The binder covers a largely helical surface on an Hpt domain-containing protein from Fundidesulfovibrio. Leucine and phenylalanine side chains give this surface a hydrophobic patch, accompanied by small alanines and serines and by charged groups. The binder, an 87-residue miniprotein, initially meets it mainly through its second helix.

Target sequence: MDINRVPQALRPLLPEFVASGRETLARVREAVAAGEWEAARKAAHALKGSCQLFQLRELGEAARLAEEALLRGEGAREELREFEELLEAVASGK

Starting binder sequence: SSPMEIIDELKEKILEATEAIEEIDAKGGDVEELEKLARELVRLWFRLVALDVNSKEVDLDKFNAVVNEFDEVLGKLQKLIAEAQAQ

The predicted pose of the binder on its target:
Amino acid sequence: MDINRVPQALRPLLPEFVASGRETLARVREAVAAGEWEAARKAAHALKGSCQLFQLRELGEAARLAEEALLRGEGAREELREFEELLEAVASGK
Amino acid sequence: SSPMEIIDELKEKILEATEAIEEIDAKGGDVEELEKLARELVRLWFRLVALDVNSKEVDLDKFNAVVNEFDEVLGKLQKLIAEAQAQ
Repeated sequence: MDINRVPQALRPLLPEFVASGRETLARVREAVAAGEWEAARKAAHALKGSCQLFQLRELGEAARLAEEALLRGEGAREELREFEELLEAVASGK
Repeated sequence: SSPMEIIDELKEKILEATEAIEEIDAKGGDVEELEKLARELVRLWFRLVALDVNSKEVDLDKFNAVVNEFDEVLGKLQKLIAEAQAQ
């Protein structure tokens, strides 16, 4: 994952991006457990949007795949696990 | 504050940002001012993302409308920043 692609204006916000990502990922998982598929999809869509703003391509692809799985009523377990691993790499690679 | 009050506040702040972008653009598009505004808008995005969209207090149509307004404003800002950096 290449954090040098993050727009320079937004690099100071990377800690906030990571915190927001962790919270939103938790909400996706909670919504899936409750069978609330539209809420899960919207939260995953928000993850994708945040990754697009920060130009984190691999992280954004994981969020996109999770959103697609959730549209089909699937739990997106592997997609969300991959997202979490990539997100934690962002958190530690600073 | 309730989720709907936060959504209304965000809508108001997005409108204020739209006006600020137009004013900065009319003055020649100072990159530092545009970048500061971009950071302010991204912080608003994080507040929007933090809202509990499963709450019965959240009107999903109004939430989606605010998200669309945000996307339009941020897109315009990113274009102006890219134009200013290309000089």

All structures and binding effects described here are predicted by computation, and none has been measured. Each variant is made from, and compared with, the template, meaning the best design at that point. Target residues are identified as such, and all others belong to the binder.

## Variant 1: positions 42 and 43

With p.Val42Ile and p.Arg43His in helix 2, the variant comes out far behind in the prediction. Ile42, like valine, rests against target Leu10, Leu13 and Phe54. His43 exchanges arginine's salt bridge to target Glu16 for a hydrogen bond and loses touch with target Leu13. Either the lost charge pairing or the extra bulk at 42 could be responsible.

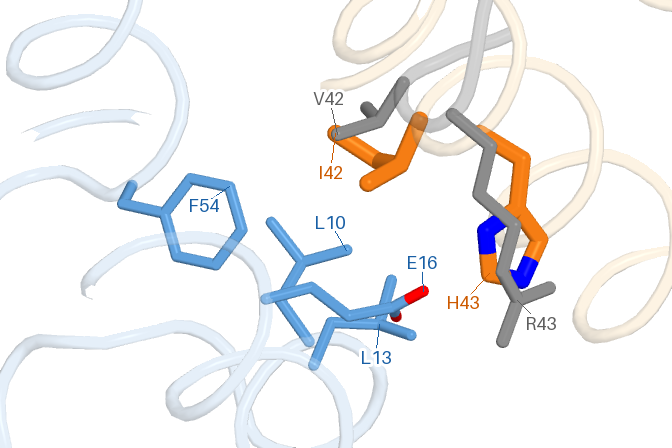
Replacements p.Val42Ile and p.Arg43His, with old side chains in gray, new ones in orange, and target Leu10, Leu13, Glu16 and Phe54 in blue. These views use one predicted model apiece and draw its polar contacts as dashes; the text follows the consensus of the predictions, so the two can differ.

## Variant 2: position 4

The helix 1 replacement p.Met4Glu leaves the prediction essentially unchanged. Neither methionine nor glutamate makes a lasting contact with the target in these models, and the template keeps Met4.

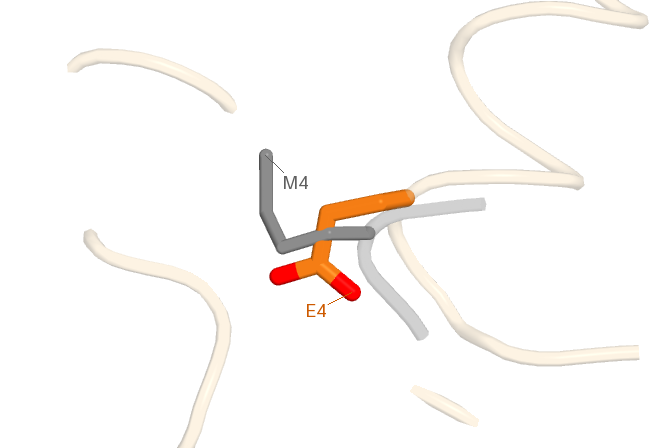
The site of p.Met4Glu, with the old binder superimposed on the new pose and no target residue near enough to draw.

## Variant 3: position 43

The predicted effect of p.Arg43Phe is negative. Arginine lies against target Leu13 and pairs with target Glu16, whereas phenylalanine only grazes that glutamate. A neutral ring cannot form a salt bridge, and a new contact between Phe70 and target Leu53 apparently does not compensate.

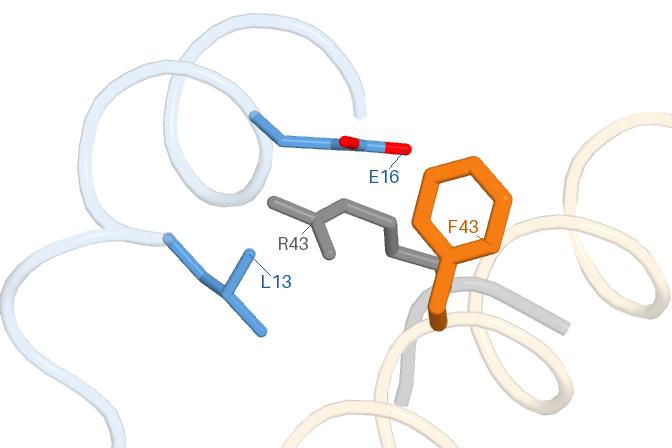
Replacement p.Arg43Phe beside target Leu13 and Glu16.

## Variant 4: position 39

In helix 2, p.Arg39Gln comes out about level in the prediction. Glutamine no longer packs against target Ala9, but it preserves the hydrogen bond to that residue's backbone and the contact with target Leu13. A neutral amide thus seems able to stand in for arginine. The template is unchanged.

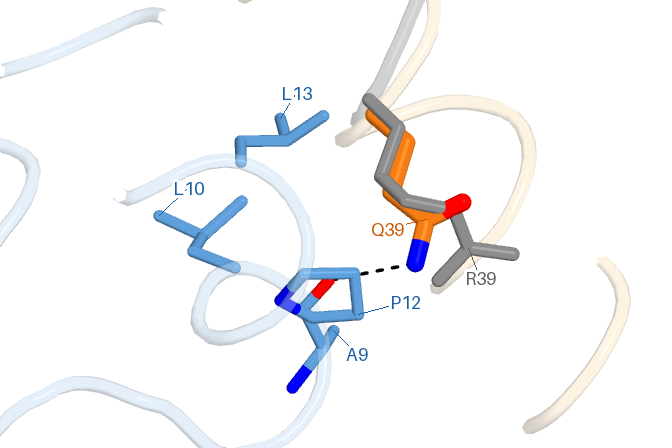
Replacement p.Arg39Gln with target Ala9, Leu10, Pro12 and Leu13.

## Variant 5: position 18

With p.Thr18Val in helix 1, the modelled interface improves greatly. Neither side chain touches the target consistently, although elsewhere Asn54 gains a hydrogen bond to target Glu23. Exchanging a hydroxyl for a methyl group may alter how the helices settle, but local contacts do not explain the gain. This variant becomes the template.

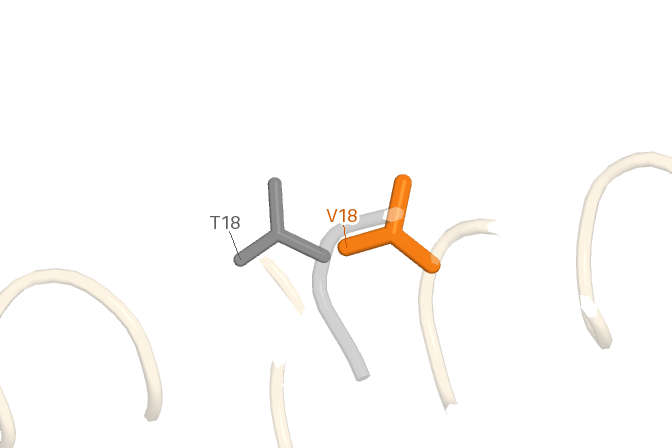
The site of p.Thr18Val, with no target residue near enough to draw.

## Variant 6: positions 42 and 49

Combining p.Val42Thr and p.Val49Asn in helix 2 has a strongly negative predicted effect. Thr42 keeps valine's hydrophobic neighbours, which may be poor company for its hydroxyl. Where Val49 only skims the surface, Asn49 meets target Ala46 and forms a backbone hydrogen bond with target Arg27. However, Asp52 loses its salt bridge to target Lys42, and Asn54 its bond to target Glu23. The two replacements' contributions cannot be separated.

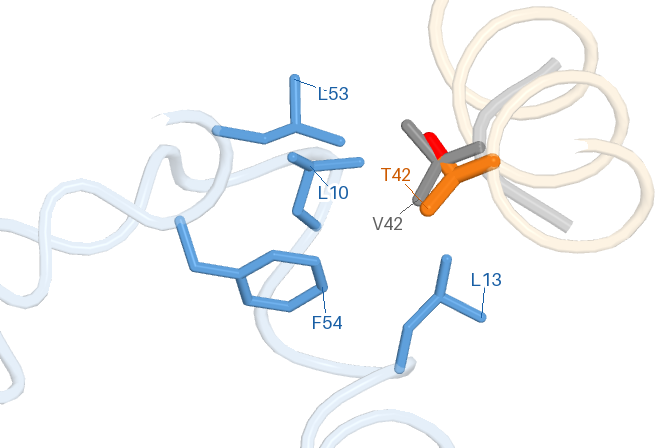
Replacement p.Val42Thr among target Leu10, Leu13, Leu53 and Phe54.

## Variant 7: positions 53 and 54

The modelled interface deteriorates with p.Val53His and p.Asn54Arg, at the end of helix 2. Val53 touches target Arg27 and Ala43, while His53 touches target Lys42 and Ala43. Arg54 trades asparagine's hydrogen bonds to target Glu23 and Arg27 for a salt bridge with target Glu36. Several backbone hydrogen bonds appear, but Arg43 loses packing and Asp52 its salt bridge, so the new contacts may be worth less than those they displace.

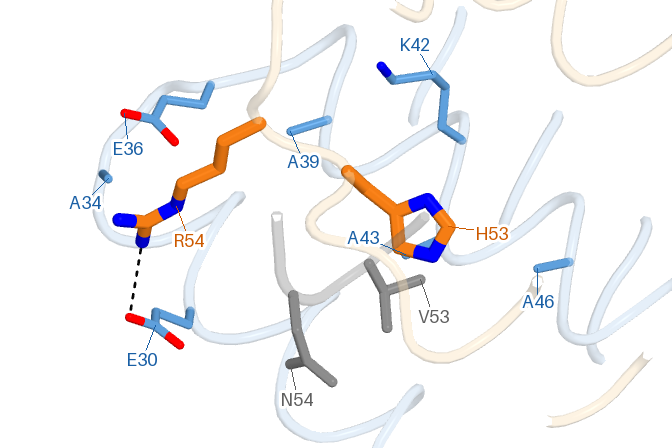
Replacements p.Val53His and p.Asn54Arg with target residues including Glu36, Ala39, Lys42 and Ala43.

## Variant 8: positions 35 and 45

The helix 2 pair p.Glu35Leu and p.Trp45Tyr falls far behind in the prediction. Leu35 still touches target Ala9 but carries no charge. Tyr45 keeps tryptophan's contact with target Leu53 and hydrogen bonds to target Ser50, now including its backbone, while giving up target Gly49. Arg39, Arg43 and Val53 each lose some packing. An added hydrogen bond evidently does not guarantee a better prediction.

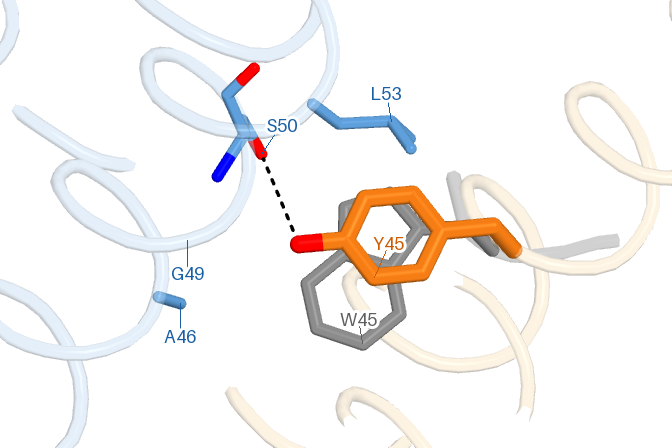
Replacement p.Trp45Tyr against target Ala46, Gly49, Ser50 and Leu53.

## Variant 9: position 35

For p.Glu35Tyr, the predicted effect is strongly negative. Tyrosine meets target Ala9 as glutamate does, but the binder shifts. Leu51 and Gln78 gain contacts, while Arg39 loses its packing against target Pro12 and Arg43 against target Leu13 and Glu16. The large ring may be hard to accommodate without displacing helix 2.

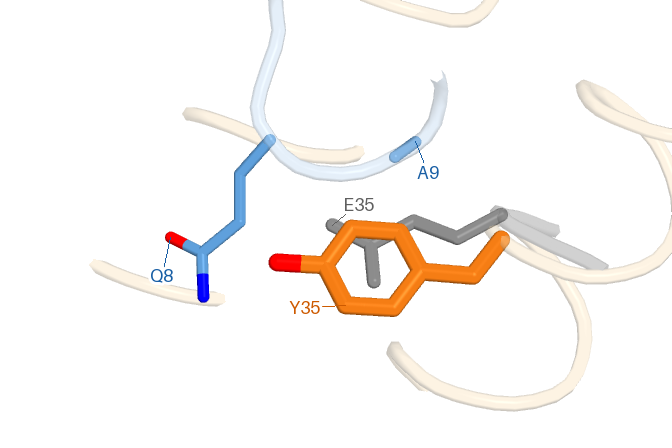
Replacement p.Glu35Tyr beside target Gln8 and Ala9.

## Variant 10: positions 35 and 74

Together, p.Glu35Asp and the helix 3 replacement p.Leu74Phe make no appreciable difference to the prediction. Position 35 stays against target Ala9 and position 74 against target Leu53, though Arg39 and Arg43 lose some packing. Preserving acidic and hydrophobic character, respectively, may explain the tolerance. Neither replacement is kept.

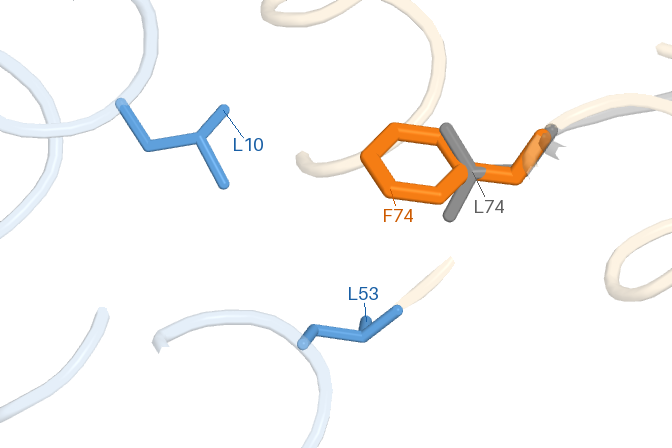
Replacement p.Leu74Phe near target Leu10 and Leu53.

## Variant 11: positions 43 and 54

With p.Arg43Leu and p.Asn54Lys, the modelled interface deteriorates sharply. Leu43 retains target Leu13 but cannot pair with target Glu16, and Lys54 holds neither of asparagine's hydrogen bonds. Removing two polar attachments probably outweighs the contacts that Val58 and Leu60 gain around target Lys42.

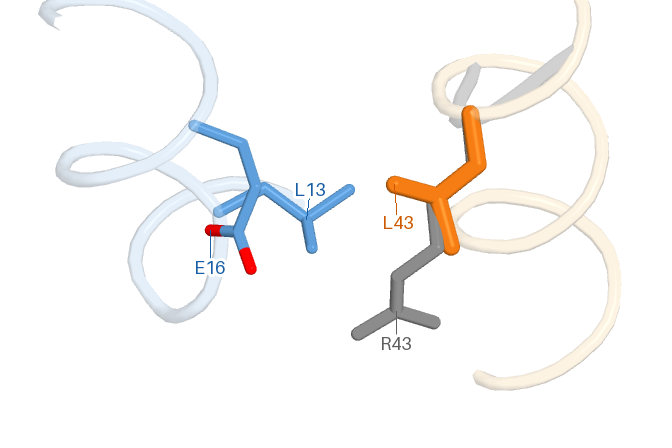
Replacement p.Arg43Leu beside target Leu13 and Glu16.

## Variant 12: positions 49 and 60

The variant carrying p.Val49Leu and, in helix 3, p.Leu60Ala comes out far behind in the prediction. Leu49 engages target Ala46 and Arg27 as Asn49 does, and Asp52 again loses its salt bridge. Trp45 and Val53 also lose packing. A larger residue at 49 may disturb its neighbours, but shortening Leu60 could also matter within the binder, although neither residue at 60 holds a target contact.

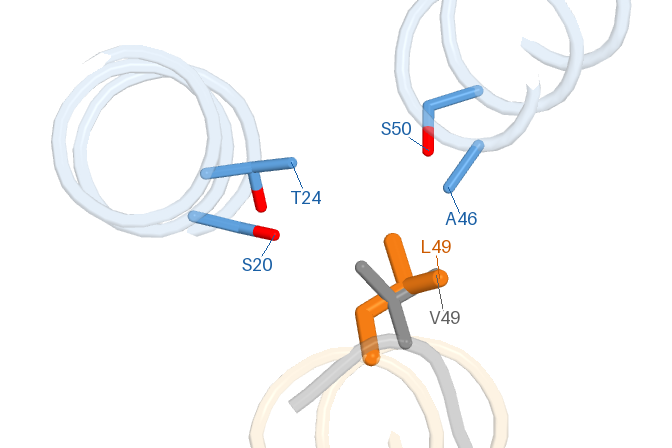
Replacement p.Val49Leu among target Ser20, Thr24, Ala46 and Ser50.

## Variant 13: position 39

The replacement p.Arg39Met has a large negative effect in the prediction. Of arginine's partners, target Ala9, Pro12 and Leu13, only the last remains. Methionine has length but no side-chain donor for the backbone of target Ala9, which plausibly contributes to the loss.

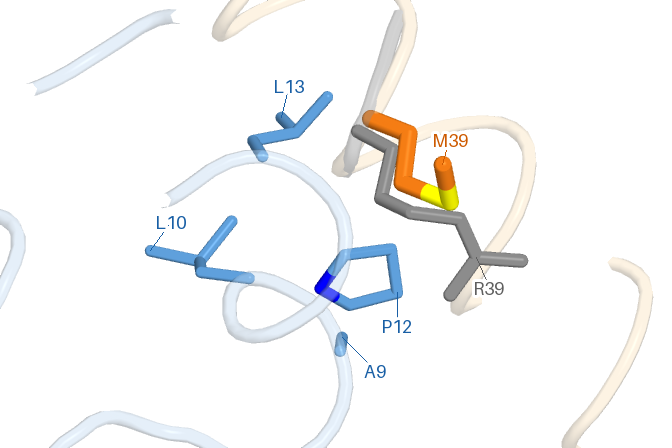
Replacement p.Arg39Met with target Ala9, Leu10, Pro12 and Leu13.

## Variant 14: position 39

Under p.Arg39His, the modelled interface deteriorates greatly. Histidine keeps the hydrogen bond to the backbone of target Ala9 and still touches target Pro12 and Leu13, so that bond alone is insufficient. Its shorter, stiffer side chain may force adjustments along the helix, where Arg43, Asp52 and Val53 each lose a contact even as others form.

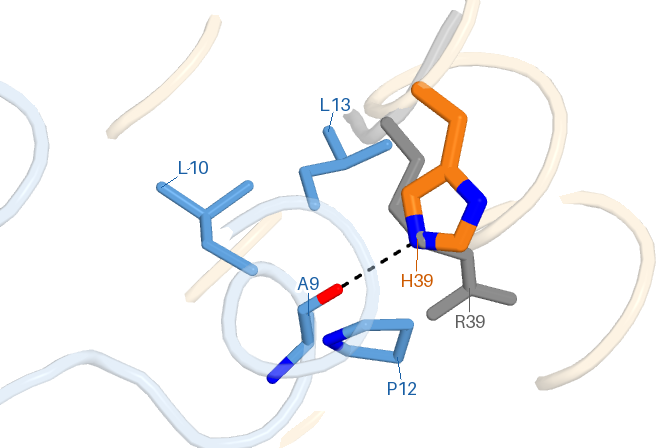
Replacement p.Arg39His with target Ala9, Leu10, Pro12 and Leu13.

## Variant 15: positions 39 and 49

Pairing p.Arg39Trp with p.Val49Ala puts the variant far behind in the prediction. The binder cannot be placed reliably on the target, so contacts offer no explanation, and neither the larger residue at 39 nor the smaller one at 49 can be singled out.

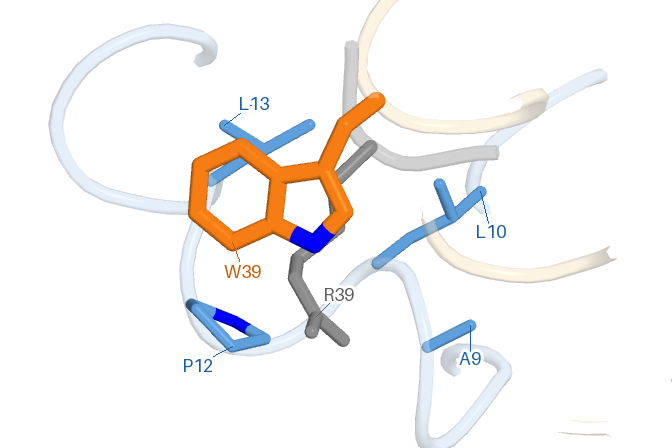
Replacement p.Arg39Trp with target Ala9, Leu10, Pro12 and Leu13.

## Variant 16: positions 42 and 43

The predicted effect of p.Val42Tyr with p.Arg43His is strongly negative. The modelled arrangement is too uncertain to assign contacts. Tyrosine might crowd the patch that valine occupies, and histidine might forfeit the salt bridge, but both ideas are conjecture.

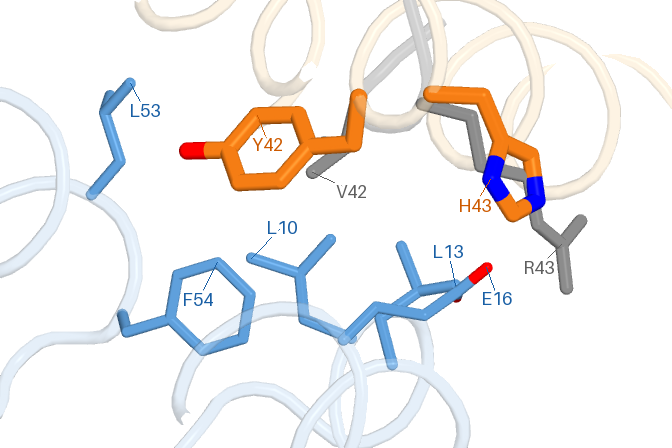
Replacements p.Val42Tyr and p.Arg43His with target Leu10, Leu13, Glu16, Leu53 and Phe54.

## Variant 17: position 39

With p.Arg39Val, the design comes out far behind in the prediction. Short and nonpolar, valine reaches only target Leu13 and cannot reproduce arginine's hydrogen bond to target Ala9. Arg43 also loses packing and Asp52 its salt bridge, suggesting that the disturbance spreads along helix 2.

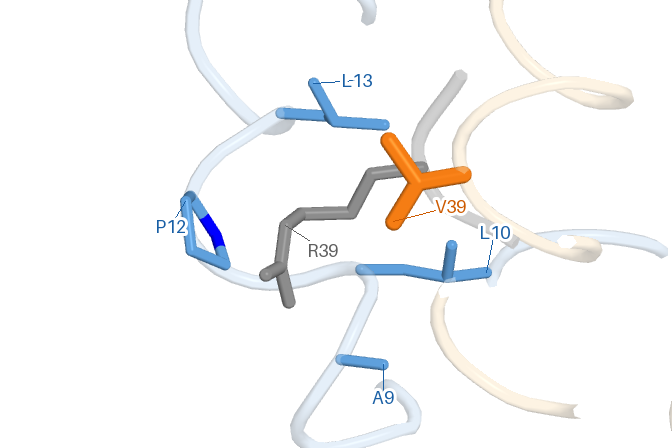
Replacement p.Arg39Val with target Ala9, Leu10, Pro12 and Leu13.

## Variant 18: positions 25 and 39

When p.Asp25Gln in helix 1 accompanies p.Arg39Gln, the modelled interface improves greatly. Gln25 brushes target Gln8, whereas aspartate has no lasting contact. Gln39 keeps the backbone hydrogen bond to target Ala9 and the packing against target Leu13. Farther away, Met4 now rests on target Arg41 and His45, and Asp8 hydrogen bonds to that histidine. Trp45 loses its bond to target Ser50, and Arg43 and Val53 lose some packing.

Closer engagement of helix 1 may explain the gain. The neutral result of variant 4 hints at a role for Gln25, but that variant has a different template, so the credit belongs to the pair. Both replacements are kept.

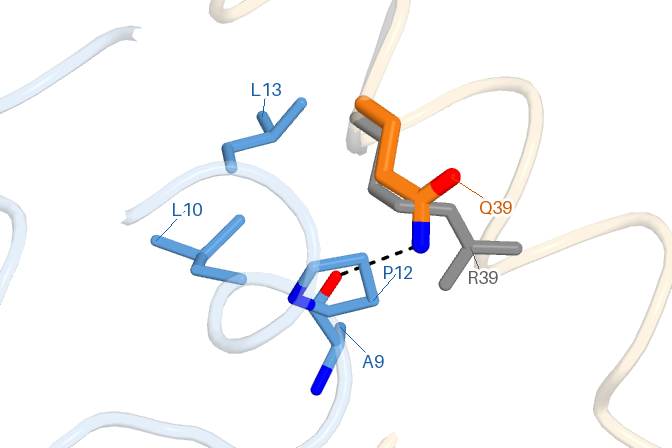
Replacement p.Arg39Gln with target Ala9, Leu10, Pro12 and Leu13.

## The resulting design

Variant 18 is the best design overall. It carries p.Thr18Val, p.Asp25Gln and p.Arg39Gln, comes out far ahead of the starting binder in the prediction, and has a confidently modelled interface.

Final binder sequence: SSPMEIIDELKEKILEAVEAIEEIQAKGGDVEELEKLAQELVRLWFRLVALDVNSKEVDLDKFNAVVNEFDEVLGKLQKLIAEAQAQ

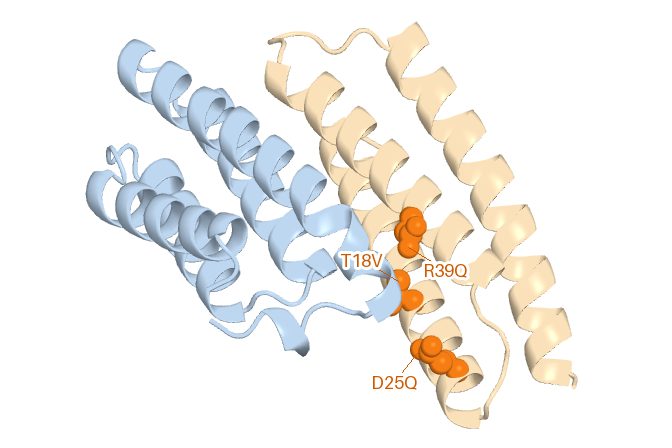
The final complex, with the target in pale blue, the binder in pale orange and side chains that differ from the start as orange spheres.

The predictions favor a binder that covers the target's hydrophobic patch with two helices. In helix 2, Val42 sits among target Leu10, Leu13, Leu53 and Phe54, Trp45 lies over target Gly49, Ser50 and Leu53, and Phe46 reaches target Phe17 and Phe54. In helix 1, Lys11, Ile14 and Leu15 gather around target Leu53, and Val18 now meets target Pro7 and Leu10. Met4 and Asp8 extend the interface to target His45. Many of these roles rest on the modelled structure alone.

Around this core, the predictions favor a long, flexible hydrogen bond donor at 39, either glutamine or arginine, and arginine at 43 opposite target Glu16. An acidic residue appears to suit position 35, while Asp52, Asn54 and Lys56 supply polar partners for target Lys42, Glu23 and Glu36, respectively.

The predictions disfavor nonpolar residues or histidine at 39, phenylalanine at 43 and tyrosine at 35. They also support retaining the compact valines at 42 and 49, along with Trp45, Val53 and Asn54, although that evidence comes only from paired replacements. Across helix 2, they generally favor preserving the existing packing and salt bridges over adding contacts at their expense.